A tyrosine in a surface loop marks the binding site on this target, a HicB family antitoxin of a type II toxin-antitoxin system from Bacteroidales. Nearby lie strands with mixed acidic and aromatic side chains and a helix rich in aspartate. The binder is a helical miniprotein of 64 residues.

Target sequence: MKTNKTNLLEYKGYYGSVEFDLDSKKLYGQLLGIKGAYIYEGNTLEELENDFKQFVDDYLYDCAHDGVKPQKPNLGSLNVRLKPKTYLMAVREAKREGISLNRYINKAVDSLIGD

Starting binder: MSLREYVKAFQRMPIDEAVREAVRRLGEVEDPRVKEFMARLASAKGELEQLRVIRAGLKEVRAQ

Folding the sequences together gives this model.
């Protein structure tokens, strides 16, 4: 059994989901961590991957043509409130390890998902 | 505003907001191509179909 399953496409620093639409019987997906309507689709996984890559290439070309900086995916930033005791211990342990709280939390989360 | 400018503007907003804007502006727009795009977006059934309308618009304006 897969315990760390991800259905993610990656290309040039962009990530996209892999979804299935029963009504059209097509695979589709959206860019993750990007504001806006960014969909790609295909009848097979290979077609889906090709459409995803083409969409990213088109997106980057359009940004360059329009003089607009491409969005960077915002996938790792969120507001979270740790329990007070957990927060204090995490800060102390991060300092003992000589790393930032950010890195400590990431390490802990990576350990939980088996990365 | 050109079709290209409308399609890109609608792409950059939440899809539900884009649909509401298309409905609101459909009667105000004179350009037949923009009118058709907005009509397709306003009449699309479900979020996935609405997203597909946006993608089709992007492909159309890129081919020009």
């Amino acid at each position: 059994m897969k315990t760390n399953k991800t259905n993610l496409l990656e290309y040039k620093g962009y990530y996209g989901s892999v979804e299935f639409d029963l009504d059209s019987k097509k695979l589709y997906g959206q860019l993750l961590g990007i504001k806006g309507a960014y969909i790609y689709e295909g009848n097979t996984l290979e077609e889906l991957e090709n459409d995803f890559k083409q969409f990213v290439d088109d997106y980057l070309y359009d940004c360059a043509h329009d003089g607009v900086k491409p969005q960077k995916p915002n996938l790792g930033s969120l507001n979270v409130r740790l329990k007070p005791k957990t927060y204090l211990m995490a800060v102390r342990e991060a300092k003992r390890e000589g790393i930032s709280l950010n890195r400590y939390i990431n390490k802990a989360v990576d350990s939980l998902i088996g990365d | 505003m050109s079709l290209r400018e409308y399609v890109k503007a609608f792409q950059r907003m939440p899809i539900d907001e884009a649909v509401r804007e298309a409905v609101r502006r459909l009667g105000e727009v004179e350009d037949p191509r923009v009118k058709e795009f907005m009509a397709r977006l306003a009449s699309a059934k479900g979020e996935l179909e609405q997203l597909r309308v946006i993608r089709a618009g992007l492909k159309e304006v890129r081919a020009q």

All structures here, and all judgements of whether a mutation helps, harms or preserves binding, come from computation rather than measurement.

In the starting model, binder helix 1 offers R4 and K8 to target D66, while binder Q11 lies against the target loop at A37 and Y38, the tyrosine in question. Binder helix 4 runs from the strands, where its L48 and R52 meet target D21, to the acidic helix, where its R62 pairs with target D58 and D62. Mutations are always in the binder, and each mutant is compared with the reference, the best design up to that point.

## L48I

Engineered into the starting design, L48I is predicted to preserve binding. Isoleucine rests against target D21 and Y28 as leucine does, although binder R52 loses its packing against target E41. This spot appears to accept either aliphatic shape. The reference is unchanged.

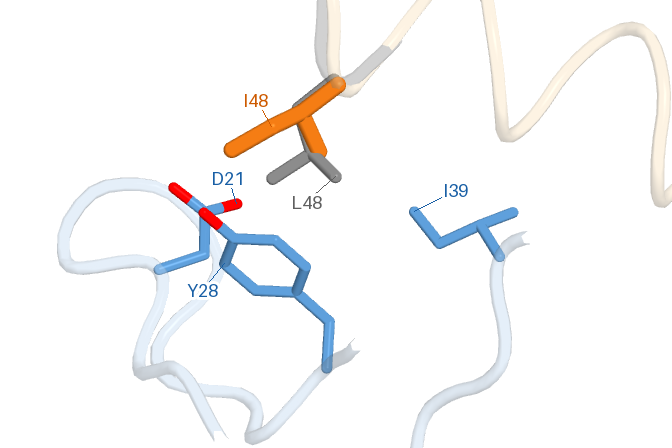
L48I beside target D21, Y28 and I39, with the old side chain gray, the new one orange and target residues blue. The close-ups each come from a single predicted structure, whose polar contacts are dashed; the text follows the consensus of the predictions, so the two can differ.

## M38F

M38F, in binder helix 3, leaves predicted binding as it is. Neither methionine nor phenylalanine keeps a steady contact with the target, so the ring presumably has nothing to add to the interface. It is not retained.

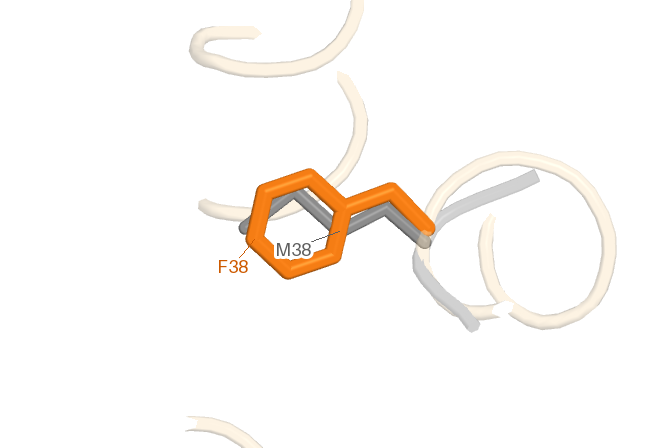
M38F, with no target residue close enough to be drawn.

## L51I/R52F/K59L

Against the target, L51I/R52F/K59L makes for a worse predicted binder and is dropped. Binder I51 still touches target A37 and I39, and position 59 has little contact to lose. Binder F52 lies against target Y28, I39 and E41, but cannot reproduce the arginine's salt bridges to D21 and E41 or its hydrogen bond to S24. That loss is a plausible cause, though this mutant does not isolate it.

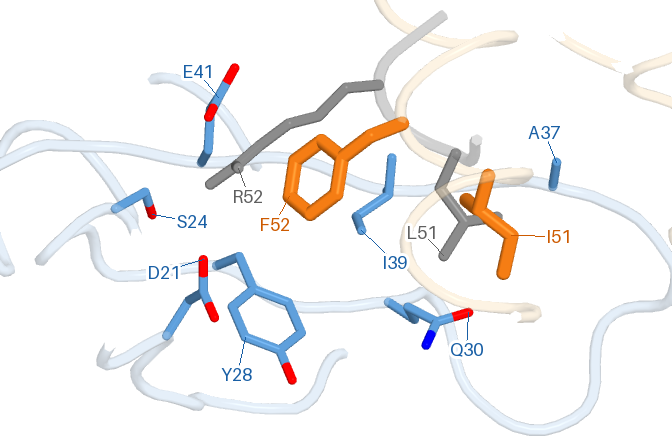
R52F and L51I near target D21, S24, Y28, A37, I39 and E41.

## R52T

Given R52T alone, the binder is expected to bind less well. Short, neutral threonine only grazes target I39 and E41, and the arginine's polar network disappears. Together with the phenylalanine mutant, this suggests that the acidic strands call for a long, positively charged side chain. R52 stays.

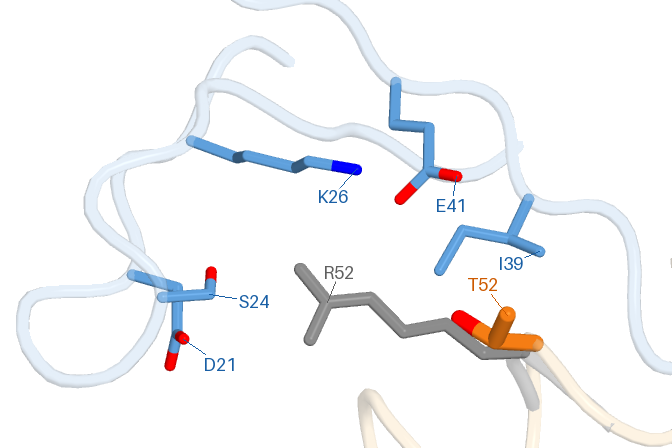
R52T with target D21, S24, K26, I39 and E41.

## K8R

The K8R mutant is a stronger predicted hit and becomes the reference. Like lysine, arginine lies against target D62 and forms a salt bridge with D66; the new contact is a hydrogen bond from binder R4 to target H65. The broader guanidinium group may seat helix 1 better against the acidic helix.

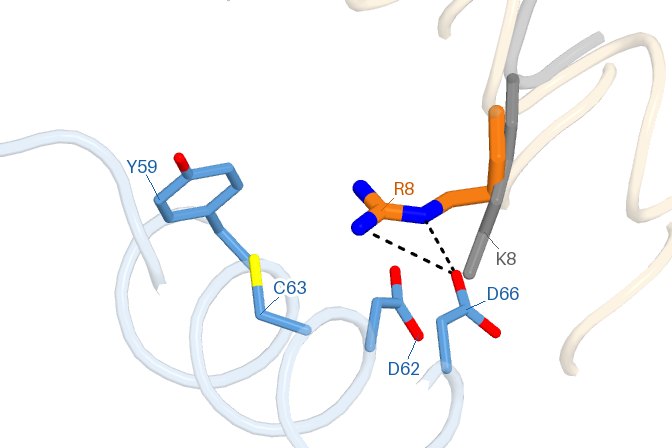
K8R beside target Y59, D62, C63 and D66.

## R8K/Q11R/R62A

Introduced into this reference, R8K/Q11R/R62A greatly loosens predicted binding and is discarded. Binder K8 and R11 both form salt bridges with target D62, but alanine at binder position 62 gives up the links to target D58 and D62. Binder R4 also loses its bonds to target H65 and D66. The added charge pairs apparently cannot offset the combined losses.

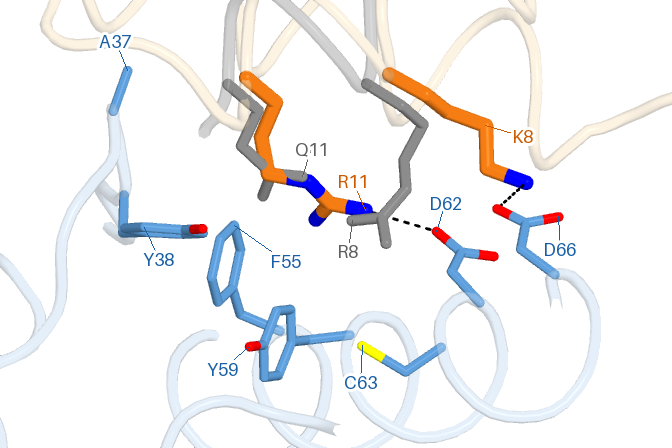
Q11R and R8K with target A37, Y38, F55, D62 and D66.

## R4W/R12K/L48F

R4W/R12K/L48F weakens predicted binding severely and is set aside. The mutant cannot be placed reliably on the target, so its contacts are unknown. Tryptophan removes the charge that pairs binder position 4 with target D62 and D66, and phenylalanine may crowd target Y28. Binder R12 makes only glancing contacts, but none of the mutations can be singled out.

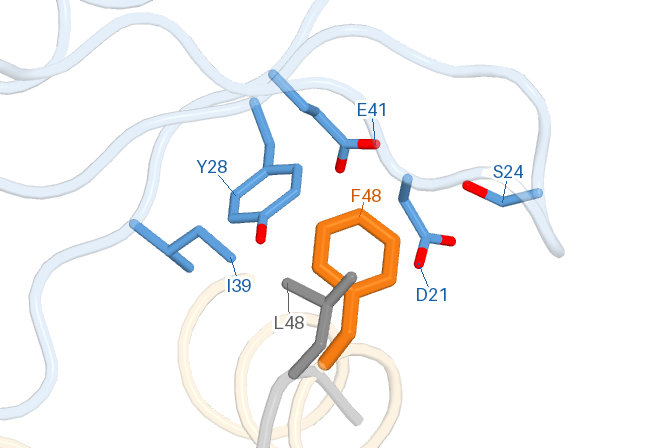
L48F with target D21, S24, Y28, I39 and E41.

## P14D/D16E/R62H

P14D/D16E/R62H makes for a better predicted binder and is carried forward whole. Binder H62 replaces the arginine's salt bridges with packing against target D58 and D62 and a hydrogen bond to the latter. Binder D14, in a loop, touches target K35 as proline does, and binder E17 gains a salt bridge to that lysine; E16 makes no steady contact. Either the histidine's fit or the added acidity near K35 could account for the gain.

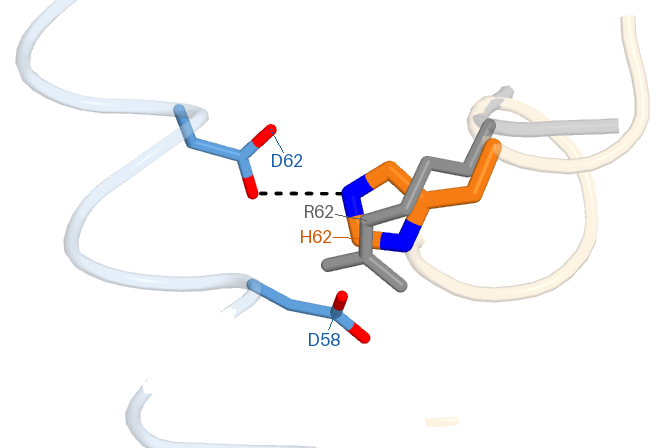
R62H beside target D58 and D62.

## R8K/Q11K/L58F

Given R8K/Q11K/L58F, the binder will likely bind much less well, so the reference stands. Binder K11 keeps the backbone hydrogen bond to target A37 and reaches target F55, while binder F58 settles against target D58 and D62, acidic partners that offer a ring little. Binder R4 again loses its hold on target H65 and D66, which may be the more important change.

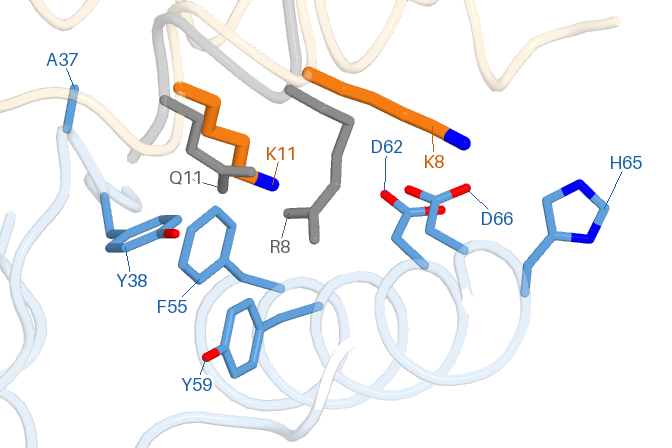
Q11K and R8K with target A37, Y38, F55, D62, H65 and D66.

## Q11I/R52W/R55L

The Q11I/R52W/R55L mutant is a far weaker predicted hit and is not kept. No dependable complex emerges. In the reference, binder R55 pairs with target D51 and hydrogen bonds to the backbone of target I39; leucine can do neither. With R52 also gone, the binder probably lacks the charges that orient helix 4.

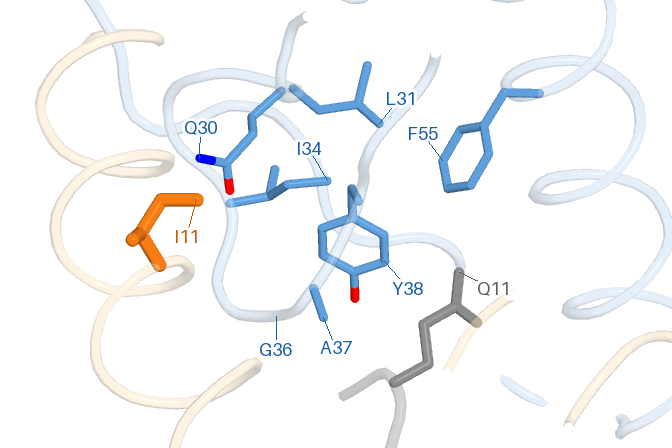
Q11I, with the mutant laid onto the earlier design's pose, near target Q30, G36, A37, Y38 and F55.

## I15V/E17D/L51D

Built into the reference, I15V/E17D/L51D sharply loosens predicted binding and is abandoned. The new aspartate at binder position 51 hydrogen bonds to target Q30 but loses A37, and sets a charge against the hydrophobic target I39, where shedding water is probably costly. The shorter binder D17 no longer reaches target K35, and binder V15 has no steady contact.

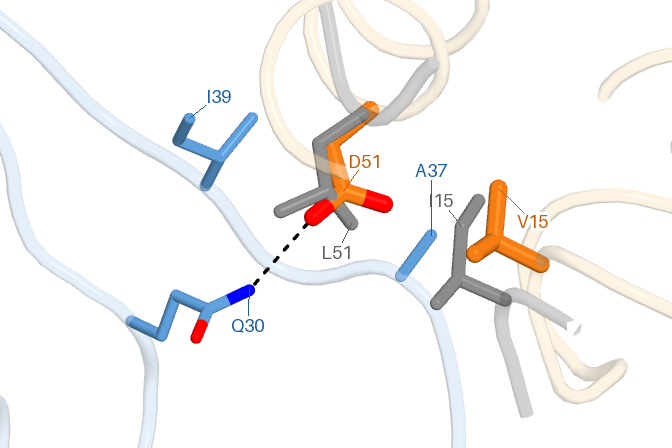
L51D and I15V with target Q30, A37 and I39.

## L48I in the newer background

L48I again leaves predicted binding about where it is. Contacts with target D21 and Y28 persist, while binder E49 comes close to the like-charged D21, with no evident net penalty. The reference keeps its leucine.

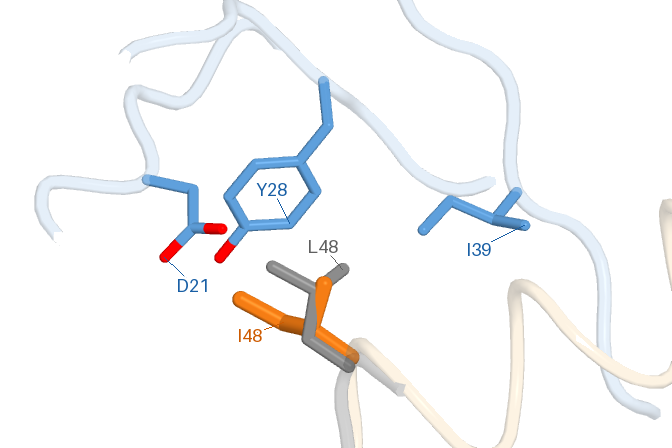
L48I beside target D21, Y28 and I39.

## L48I/L51M/I54H

L48I/L51M/I54H makes for a better predicted binder and becomes the reference. Binder M51 and H54 both contact target Y38 in place of A37, and the methionine still touches target Q30 and I39. The backbone of binder F10 gains a hydrogen bond to Y38, and binder Q11 engages A37 more closely. Since L48I alone is neutral, the gain probably involves M51, H54 or both, a flexible chain and a polar ring being suited to enclosing a tyrosine.

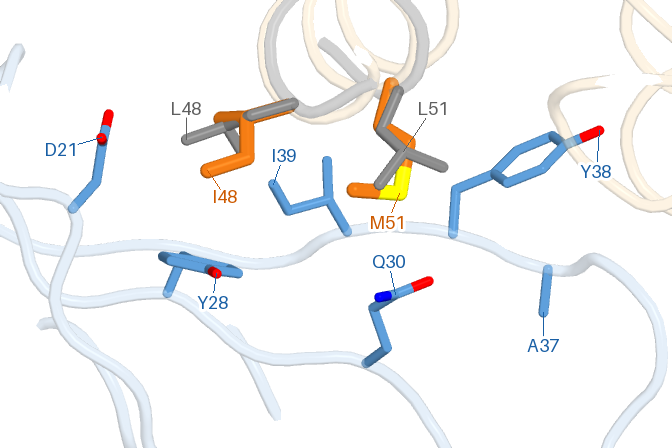
L51M and L48I with target D21, Y28, Q30, A37, Y38 and I39.

## R4P

Given R4P, the binder is expected to bind far less well. Proline makes no steady contact, forfeiting the salt bridges to target D62 and D66 and the hydrogen bond to H65. It may also disturb the start of helix 1. This single mutation points to R4 as an anchor, and the arginine is retained.

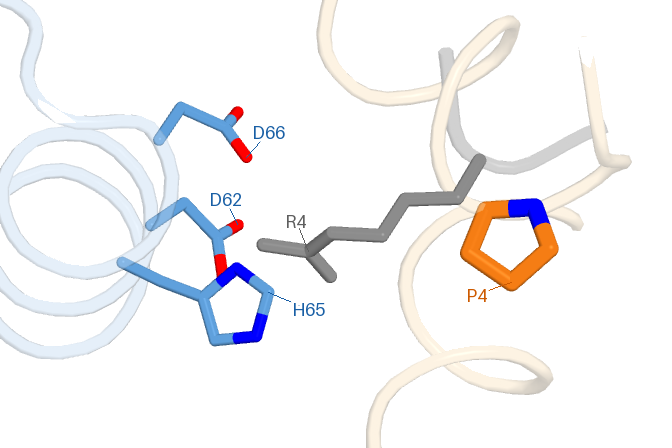
R4P opposite target D62, H65 and D66.

## M51N/R52L/R55Y

The M51N/R52L/R55Y mutant is a much weaker predicted hit and is rejected. Its position on the target is too uncertain to assign contacts. As with Q11I/R52W/R55L, binder R52 and R55 are both lost, presumably leaving target D21, E41 and D51 without partners. Asparagine also brings a polar group to the hydrophobic surface of target I39.

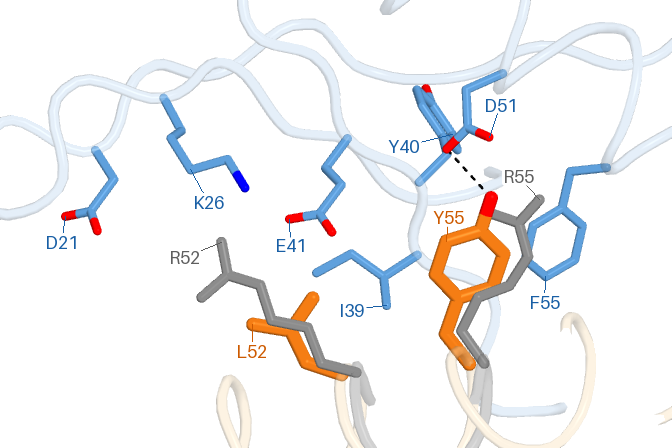
R55Y and R52L with target D21, I39, Y40, E41, D51 and F55.

## R8K/Q11R/H54I

Placed in the reference, R8K/Q11R/H54I markedly loosens predicted binding and is not adopted. Binder R11 gains a salt bridge to target D62, but binder I54 merely brushes A37, and the backbone hydrogen bonds from binder F10 and M13 to target Y38 vanish. Undoing the fit around the tyrosine may be costly. Every mutant combining K8 with a basic residue at position 11 has fared much worse, though always alongside another mutation.

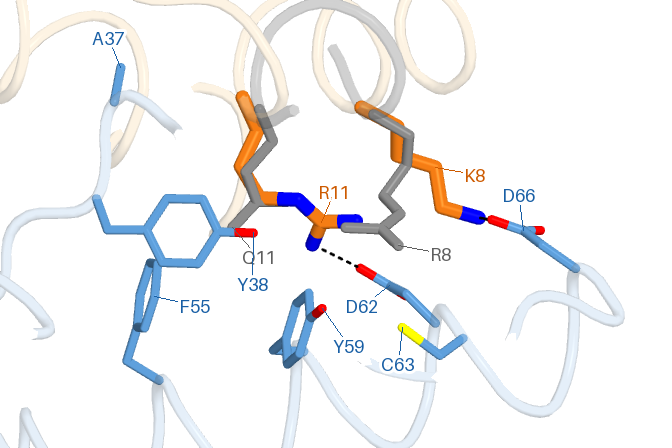
Q11R and R8K with target A37, Y38, F55, D62 and D66.

## I15L

I15L, in binder helix 2, leaves predicted binding essentially unchanged. Leucine covers target Y38 as isoleucine does, and binder H62 trades packing against target D62 for Y61 without apparent consequence. The reference stays as it is.

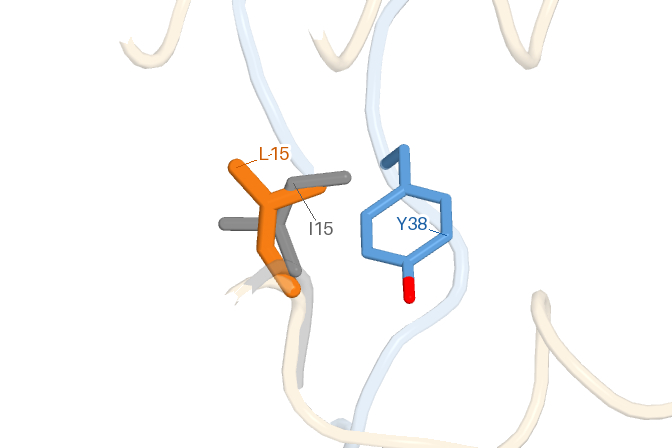
I15L beside target Y38.

## The resulting design

The best design carries K8R/P14D/D16E/L48I/L51M/I54H/R62H. It is predicted to bind far better than the starting binder, and its interface is modelled with confidence.

Final binder: MSLREYVRAFQRMDIEEAVREAVRRLGEVEDPRVKEFMARLASAKGEIEQMRVHRAGLKEVHAQ

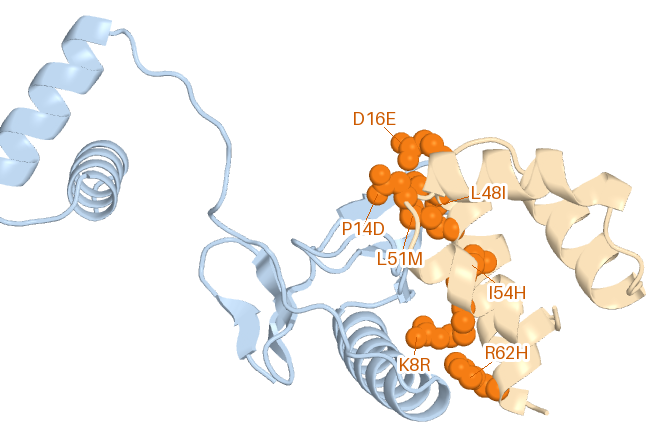
The whole final complex, with the target pale blue, the binder pale orange and side chains that differ from the start as orange spheres.

The predictions favor a binder that meets the target's acidic patches with arginine. Binder R4 and R8 engage the helix around target D62 and D66, R52 links target D21 and E41, and R55 pairs with target D51. Single mutations support the first three positions; R55 is only ever replaced together with R52. At binder position 62, histidine serves against target D58 and D62 without a salt bridge.

Between these patches, the models favor a close fit around target Y38, with binder M51, H54 and an aliphatic residue at position 15 against the ring, and Q11 holding the neighboring A37. Binder D14 and E17 complement target K35, and either leucine or isoleucine suits binder position 48 against target Y28.

The predictions argue against removing the anchoring arginines, even for large hydrophobic residues. Less certainly, because these changes come only in combinations, they disfavor aspartate or asparagine at binder position 51 and replacing Q11 with a basic residue, even when that adds a salt bridge.